Designing a minibinder against an Anaerococcus glyoxalase-family protein

The target is the glyoxalase/bleomycin resistance protein/dioxygenase from Anaerococcus.

Target sequence: MAVGLAFTDGKCLEALHYYCNVFGLKEPEKVIRYSDFEEFNHPKEIKDRIYNSYLDIYDNRIYLYDVTNDKLINKGNNVRIVIETTSDNLYRAYMNFRKDSTVTMEPQKVNKRIFTTLIDKYDISWQFIAEITE

Starting binder: QLSNEEKMEKIFEYFFDFFDFFAKNKDDKEAKELYEAFYKDFNKIFDEFFDKMKKVDKNDKDFDELYDEFFDKMLDKAEEYNKIIDELRKLQQ

Structure prediction before any mutation:
Amino acid sequence: MAVGLAFTDGKCLEALHYYCNVFGLKEPEKVIRYSDFEEFNHPKEIKDRIYNSYLDIYDNRIYLYDVTNDKLINKGNNVRIVIETTSDNLYRAYMNFRKDSTVTMEPQKVNKRIFTTLIDKYDISWQFIAEITE
Amino acid sequence: QLSNEEKMEKIFEYFFDFFDFFAKNKDDKEAKELYEAFYKDFNKIFDEFFDKMKKVDKNDKDFDELYDEFFDKMLDKAEEYNKIIDELRKLQQ
Repeated sequence: MAVGLAFTDGKCLEALHYYCNVFGLKEPEKVIRYSDFEEFNHPKEIKDRIYNSYLDIYDNRIYLYDVTNDKLINKGNNVRIVIETTSDNLYRAYMNFRKDSTVTMEPQKVNKRIFTTLIDKYDISWQFIAEITE
Repeated sequence: QLSNEEKMEKIFEYFFDFFDFFAKNKDDKEAKELYEAFYKDFNKIFDEFFDKMKKVDKNDKDFDELYDEFFDKMLDKAEEYNKIIDELRKLQQ
């Protein structure tokens, strides 16, 4: 299963750059724009928006795209991207996300697991889970 | 001398203790002010690190030195907050 993140105001390209910095990823070489489809008759500002892109975040493929009508986005709090990863990845993601996000649960150790949750500057909700290994 | 991975693990052992303290004392004014100070101090260290990393060409030696400096600053600051929190715990008896 894969997740698709929708962005308003043409912010997808900015978000791609941001998440590459957060997760230490190489920038994608190619993205698909609305202008890559000749049959779409969108205004110029929509044509340059991202129709489809993706990042592989800790072995999870996450798709990112711009919407063409911002009014069609309903932001809620009942969906969360859960990433199970190593403690090192969790610490790095938390540290890189922290200043631009609302941390809803600071990193907590429960039994042999670490949990943290946050809402980033694009209103995307994340949870990171890691096993503590010796 | 600790590796950077070992430093990060030690920093987060301090953080687990700090976050437990802040959660248990969420209604205490001094603990709230300390949490805000903690947030600002660590974000500043992180911002300085990223700003320096943007300016460095991919010279392995320069990257290693910046990472060393970053983790040392983080660990030193975590030790500073550990002392402050220990003193606050004594006063809450």

All structures here, and all verdicts on whether binding rises, falls or holds, are computed rather than measured.

Design 1 applies F19Y/F46W to the starting binder, our first baseline. F19, on helix 1, rests against the target's E106 and P107, and F46, on helix 2, against its M95 and N96. The result is expected to be a much weaker binder. No reliable complex emerges, and the effects of the two enlarged aromatic side chains cannot be separated.

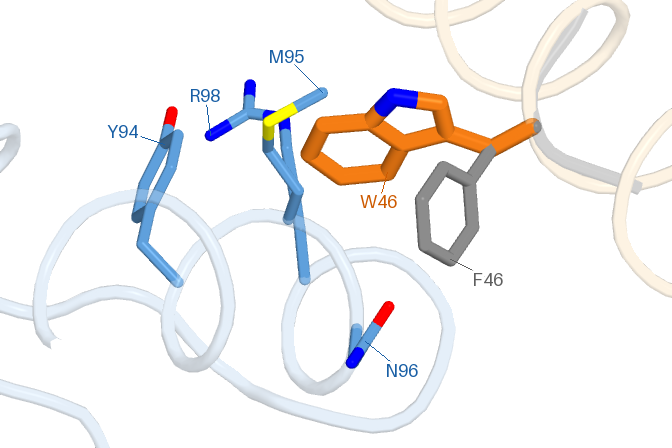
F46W overlaid on the baseline pose, with the old side chain gray, the new one orange and target residues Y94, M95, N96 and R98 blue. Only one of the repeated predictions is pictured each time, with dashes for its possible hydrogen bonds; the description keeps to bonds found in a majority of the models.

Design 2 is F16K/F46W. F16, on helix 1, touches the target's Y91, P107, K109 and I114. We expect a much weaker binder, and its placement is uncertain. A positive charge may sit poorly on this largely nonpolar patch beside target K109, though W46 could also contribute.

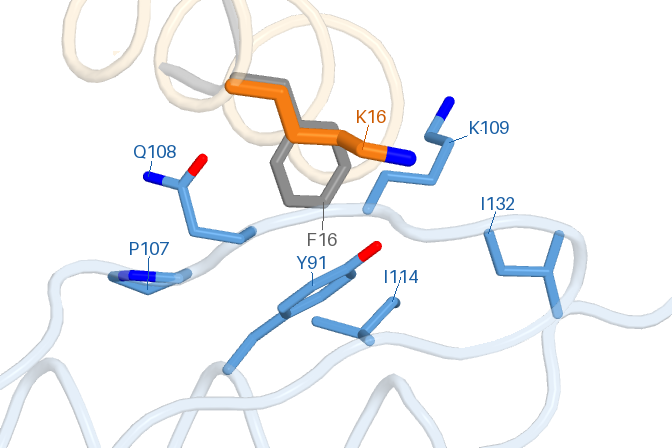
F16K overlaid on the baseline pose, near target Y91, P107, K109 and I114.

Design 3 makes F19Y alone, adding a hydroxyl to the ring that meets target E106 and P107. It too is expected to be a far weaker binder. This substitution could therefore account for design 1 without W46, but there is no trustworthy structure to show why.

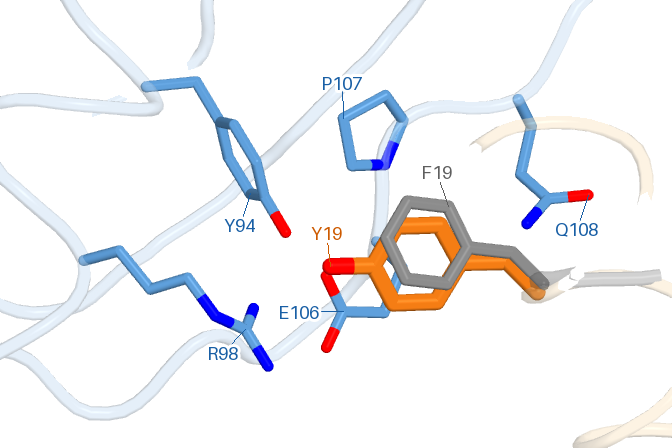
F19Y overlaid on the baseline pose, near target Y94, E106 and P107.

Design 4, F16L, puts a smaller hydrophobic side chain in place of the ring lying on target Y91, P107, K109 and I114. A much weaker binder is predicted, with no dependable pose. The starting interface may be too marginal to give up any of that packing.

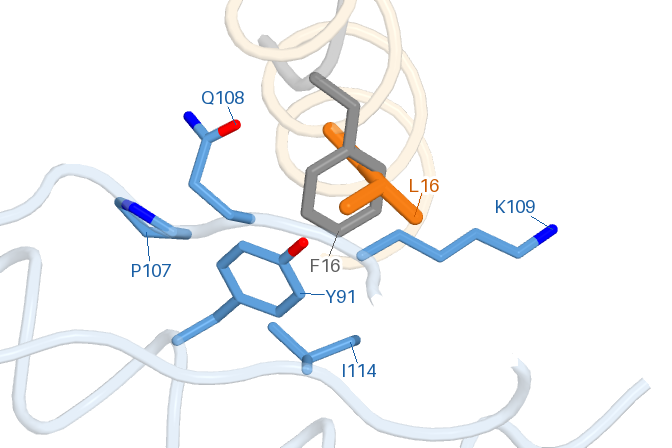
F16L with target Y91, P107, K109 and I114.

Design 5 makes K58R in a binder loop that has no lasting contact with the target. It is expected to bind about as well as the baseline, which we keep. Arginine preserves the charge and also stays off the target, which probably explains the tie.

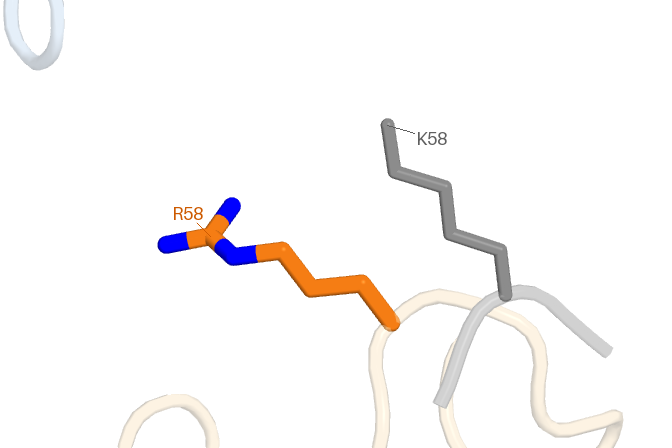
K58R, with no target residue near enough to draw.

Design 6 is F12Q/N43P. F12, on helix 1, sits among the target's Y91, Y94 and M95, while N43, on helix 2, touches its K99. The prediction is a far weaker binder that cannot be placed reliably. Either change could be responsible, since glutamine brings a polar amide to a hydrophobic patch and proline disrupts helical hydrogen bonding.

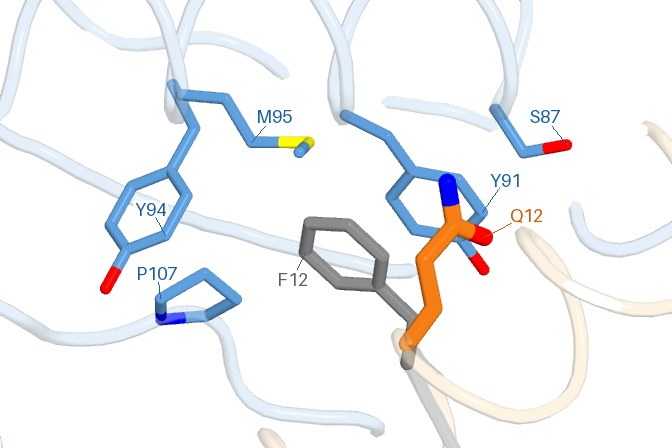
F12Q overlaid on the baseline pose, near target Y91, Y94 and M95.

Design 7, F12I/Y35K, replaces the same ring along with Y35 on helix 2, which lies against target E106 and hydrogen-bonds to it. This is expected to be a much weaker binder. Its geometry is unresolved, but keeping position 12 hydrophobic and offering the glutamate a positive charge are apparently not enough to replace both rings.

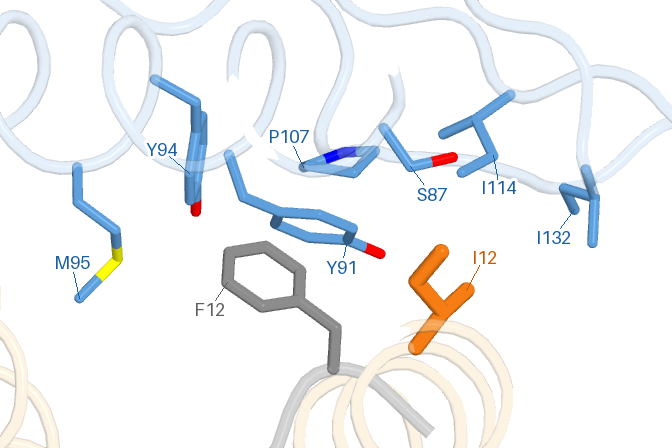
F12I with target Y91, Y94, M95 and P107.

Design 8 is E5L/F50N. E5, on helix 1, has no persistent partner, and F50, on helix 2, leans on target N96. It is expected to be a stronger binder and becomes the baseline. L5 now packs against target D88, N50 makes no lasting contact, and binder F70 loses touch with target M95. Removing a negative charge near an aspartate while adding packing plausibly helps, although neither substitution is tested alone.

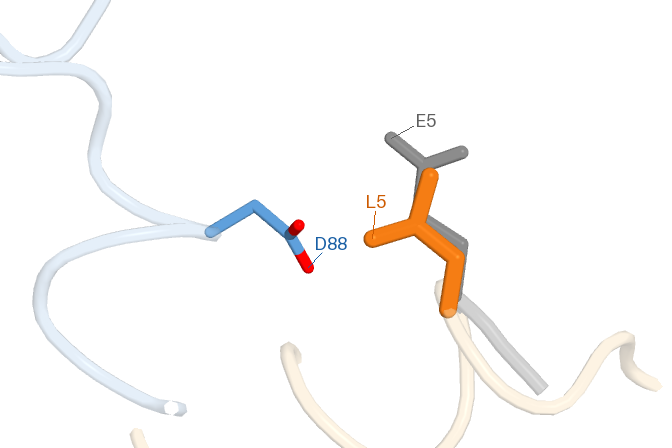
E5L with target D88.

Design 9 combines F16L/F19Y. In this baseline F16 touches target Q108 as well as its earlier partners, and F19 still meets target E106 and P107. We expect a much weaker binder. No credible pose is found, as with each single substitution in the starting binder.

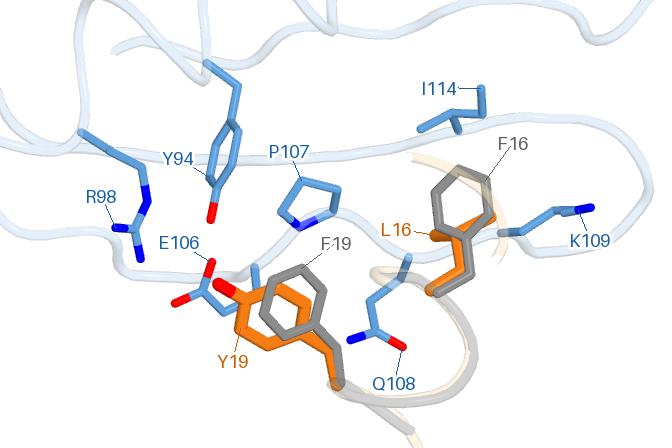
F16L/F19Y overlaid on the baseline pose, near target Y94, E106, P107 and I114.

Design 10, F16W/M74Y, enlarges both the ring over target P107 and I114 and a helix 3 residue that only grazes target M95. A far weaker binder is expected. Crowding at either position is possible, but the complex is too uncertain to tell.

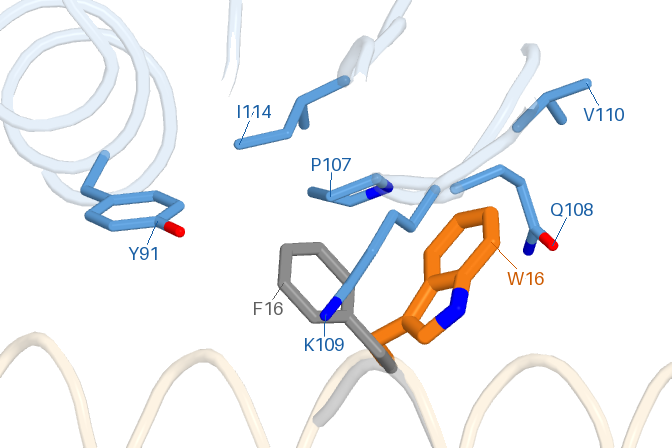
F16W overlaid on the baseline pose, near target Y91, P107, K109 and I114.

Design 11 is E9R/F46W. E9, on helix 1, just brushes target Y91, and F46 now lies against target M95 and R98. The pair is expected to give a stronger binder, and both are carried forward. R9 forms a salt bridge with target D88, while W46 spreads over target M95, N96 and K99. The complementary charge and the broader ring may both help. W46 is evidently acceptable here, which suggests that its companions caused the losses in designs 1 and 2.

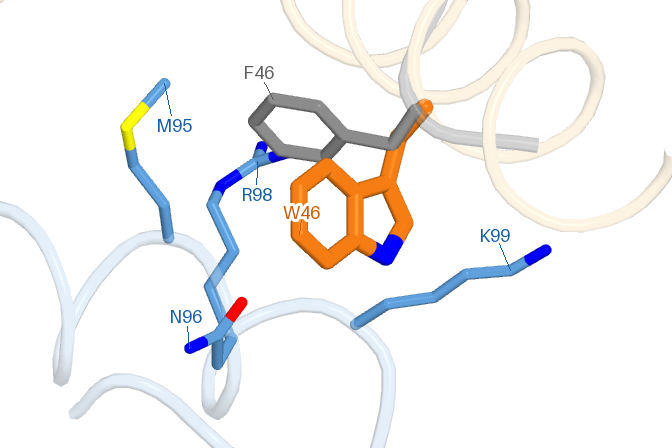
F46W with target M95, N96, R98 and K99.

Design 12 is F12V/Y39T. F12 still touches target Y91, Y94 and M95, while Y39, on helix 2, lies against target R98 and E106 and hydrogen-bonds to the latter. This design is expected to be a much weaker binder, and it has no settled pose. Valine may be too short to replace the ring, and both new residues are beta-branched, which helices tend to disfavor.

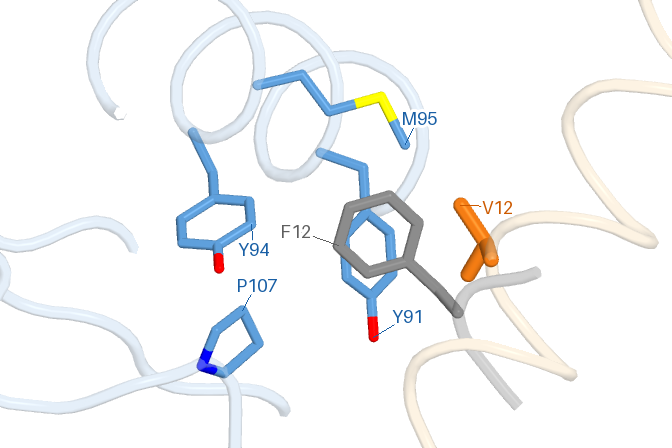
F12V with target Y91, Y94, M95 and P107.

Design 13 makes only Y39S, removing that tyrosine from target R98 and E106. A stronger binder is predicted, and it becomes the baseline. S39 hydrogen-bonds to target R98, so a small polar group may suit this charged spot better than a bulky ring. That points toward F12V as the trouble in design 12, although threonine need not behave like serine.

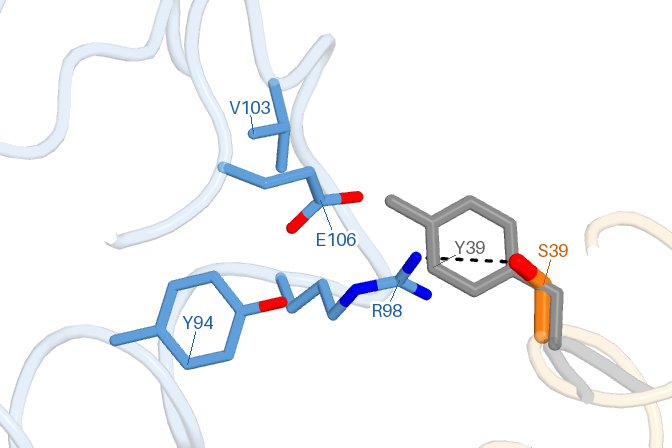
Y39S with target Y94, R98, V103 and E106.

Design 14, F12W/F19H, enlarges the ring facing target Y91, Y94 and M95 and makes the one on target E106 and P107 smaller and more polar. We expect a far weaker binder. Its contacts cannot be read with confidence, though poor fit at position 12 or lost hydrophobic packing at 19 would be plausible causes.

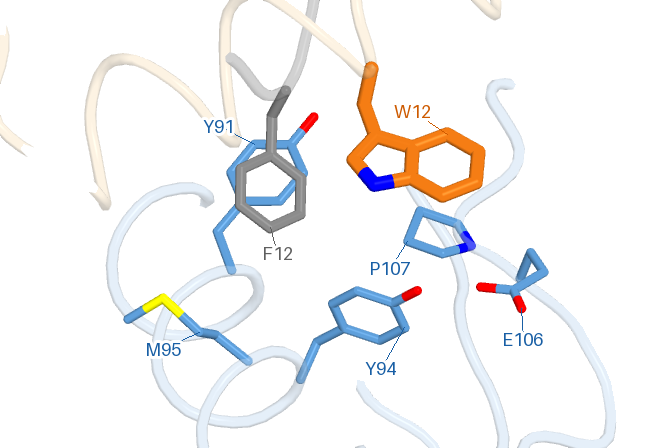
F12W with target Y91, Y94, M95 and P107.

Design 15 makes F19Y in the current baseline, where F19 again rests on target E106 and P107. Binding is expected to stay about the same, so phenylalanine is retained. Y19 keeps those contacts and hydrogen-bonds to target Y94, and binder F42 comes against target R98. The new bond may merely repay the cost of taking the hydroxyl out of water. The contrast with design 3 suggests that the intervening substitutions make the interface more tolerant.

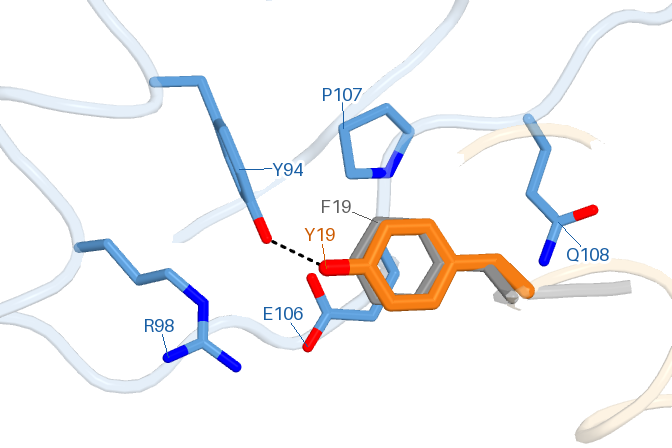
F19Y with target Y94, R98, E106 and P107.

Design 16 makes F16L, replacing the ring on target Y91, P107, K109 and I114. It is expected to be a stronger binder and becomes the baseline. L16 touches only target P107 and I114, and binder E13 loses its salt bridge to target K109, but binder F42, on helix 2, gains packing against target Y94 and R98. Perhaps the smaller residue lets the binder settle toward helix 2, a shift that pays only with support that designs 4 and 9 lack, such as R9, S39 or W46.

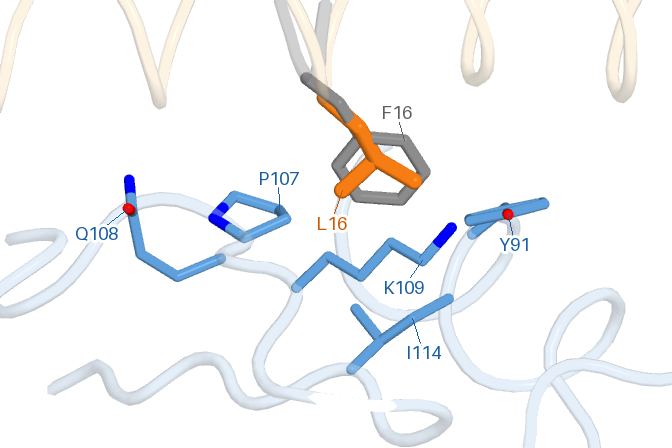
F16L with target Y91, P107, Q108, K109 and I114.

Design 17 is F19Y/M53R. F19 lies on target E106 and P107 and now makes a backbone hydrogen bond to target Q108, while M53, on helix 2, has no regular target contact. A much weaker binder is expected. Y19 packs on and hydrogen-bonds to target Y94, but the backbone bond disappears, and R53 only skims target N21. Binder F12 trades target Y94 and M95 for I114, binder M8 also leaves target M95, and binder F15 reaches target Y91. Helix 1 seems to slip off its hydrophobic seat, though we cannot assign this to either substitution alone.

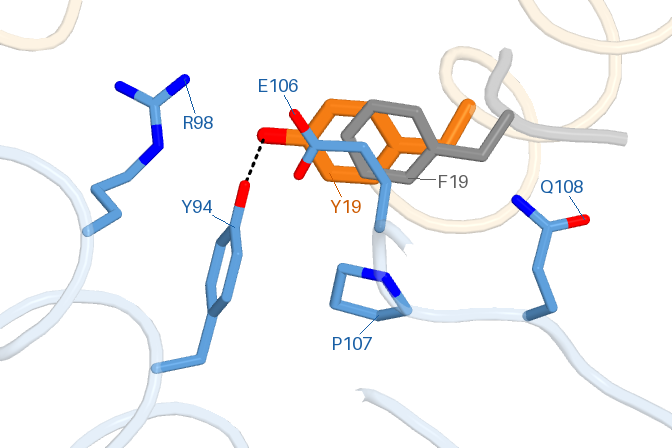
F19Y with target Y94, E106, P107 and Q108.

The best overall is design 16, which carries E5L/E9R/F16L/Y39S/F46W/F50N. It is expected to be a much stronger binder than the start, and its interface is modelled with confidence.

Final sequence: QLSNLEKMRKIFEYFLDFFDFFAKNKDDKEAKELYEAFSKDFNKIWDEFNDKMKKVDKNDKDFDELYDEFFDKMLDKAEEYNKIIDELRKLQQ

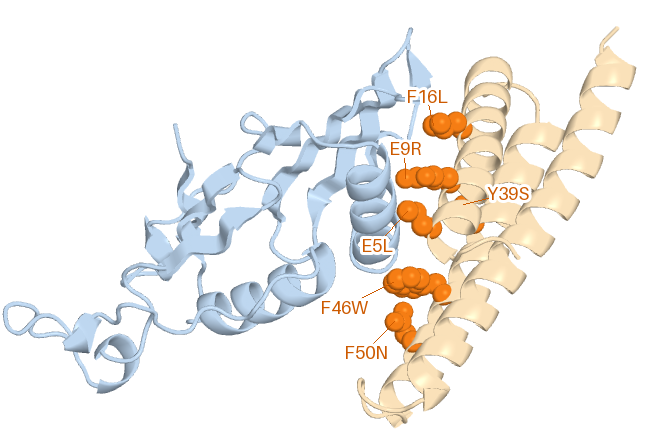
The whole final complex, with the target pale blue, the binder pale orange and side chains that differ from the start as orange spheres.

For this target, the predictions favor a hydrophobic center, with binder M8 and F12 covering target Y91 and M95, binder F42 against target Y94 and R98, and binder W46, F70 and F71 gathered around target M95. Phenylalanine is the safest choice at position 12, since every design replacing it fares much worse, although each also carries another substitution. Target P107 is best covered by phenylalanine at 19 and a hydrophobic residue at 16, where leucine is favored only after the other retained substitutions are in place.

Around that center, the predictions favor complementary partners: binder L5 and R9 rather than glutamates beside target D88, a small hydrogen-bonding S39 for target R98, and the original binder Y35 and D47 for target E106 and K99 respectively. Tyrosine at 19 is best avoided, being neutral at best. Evidence from paired substitutions also cautions against histidine at 19, lysine or tryptophan at 16, and proline within helix 2.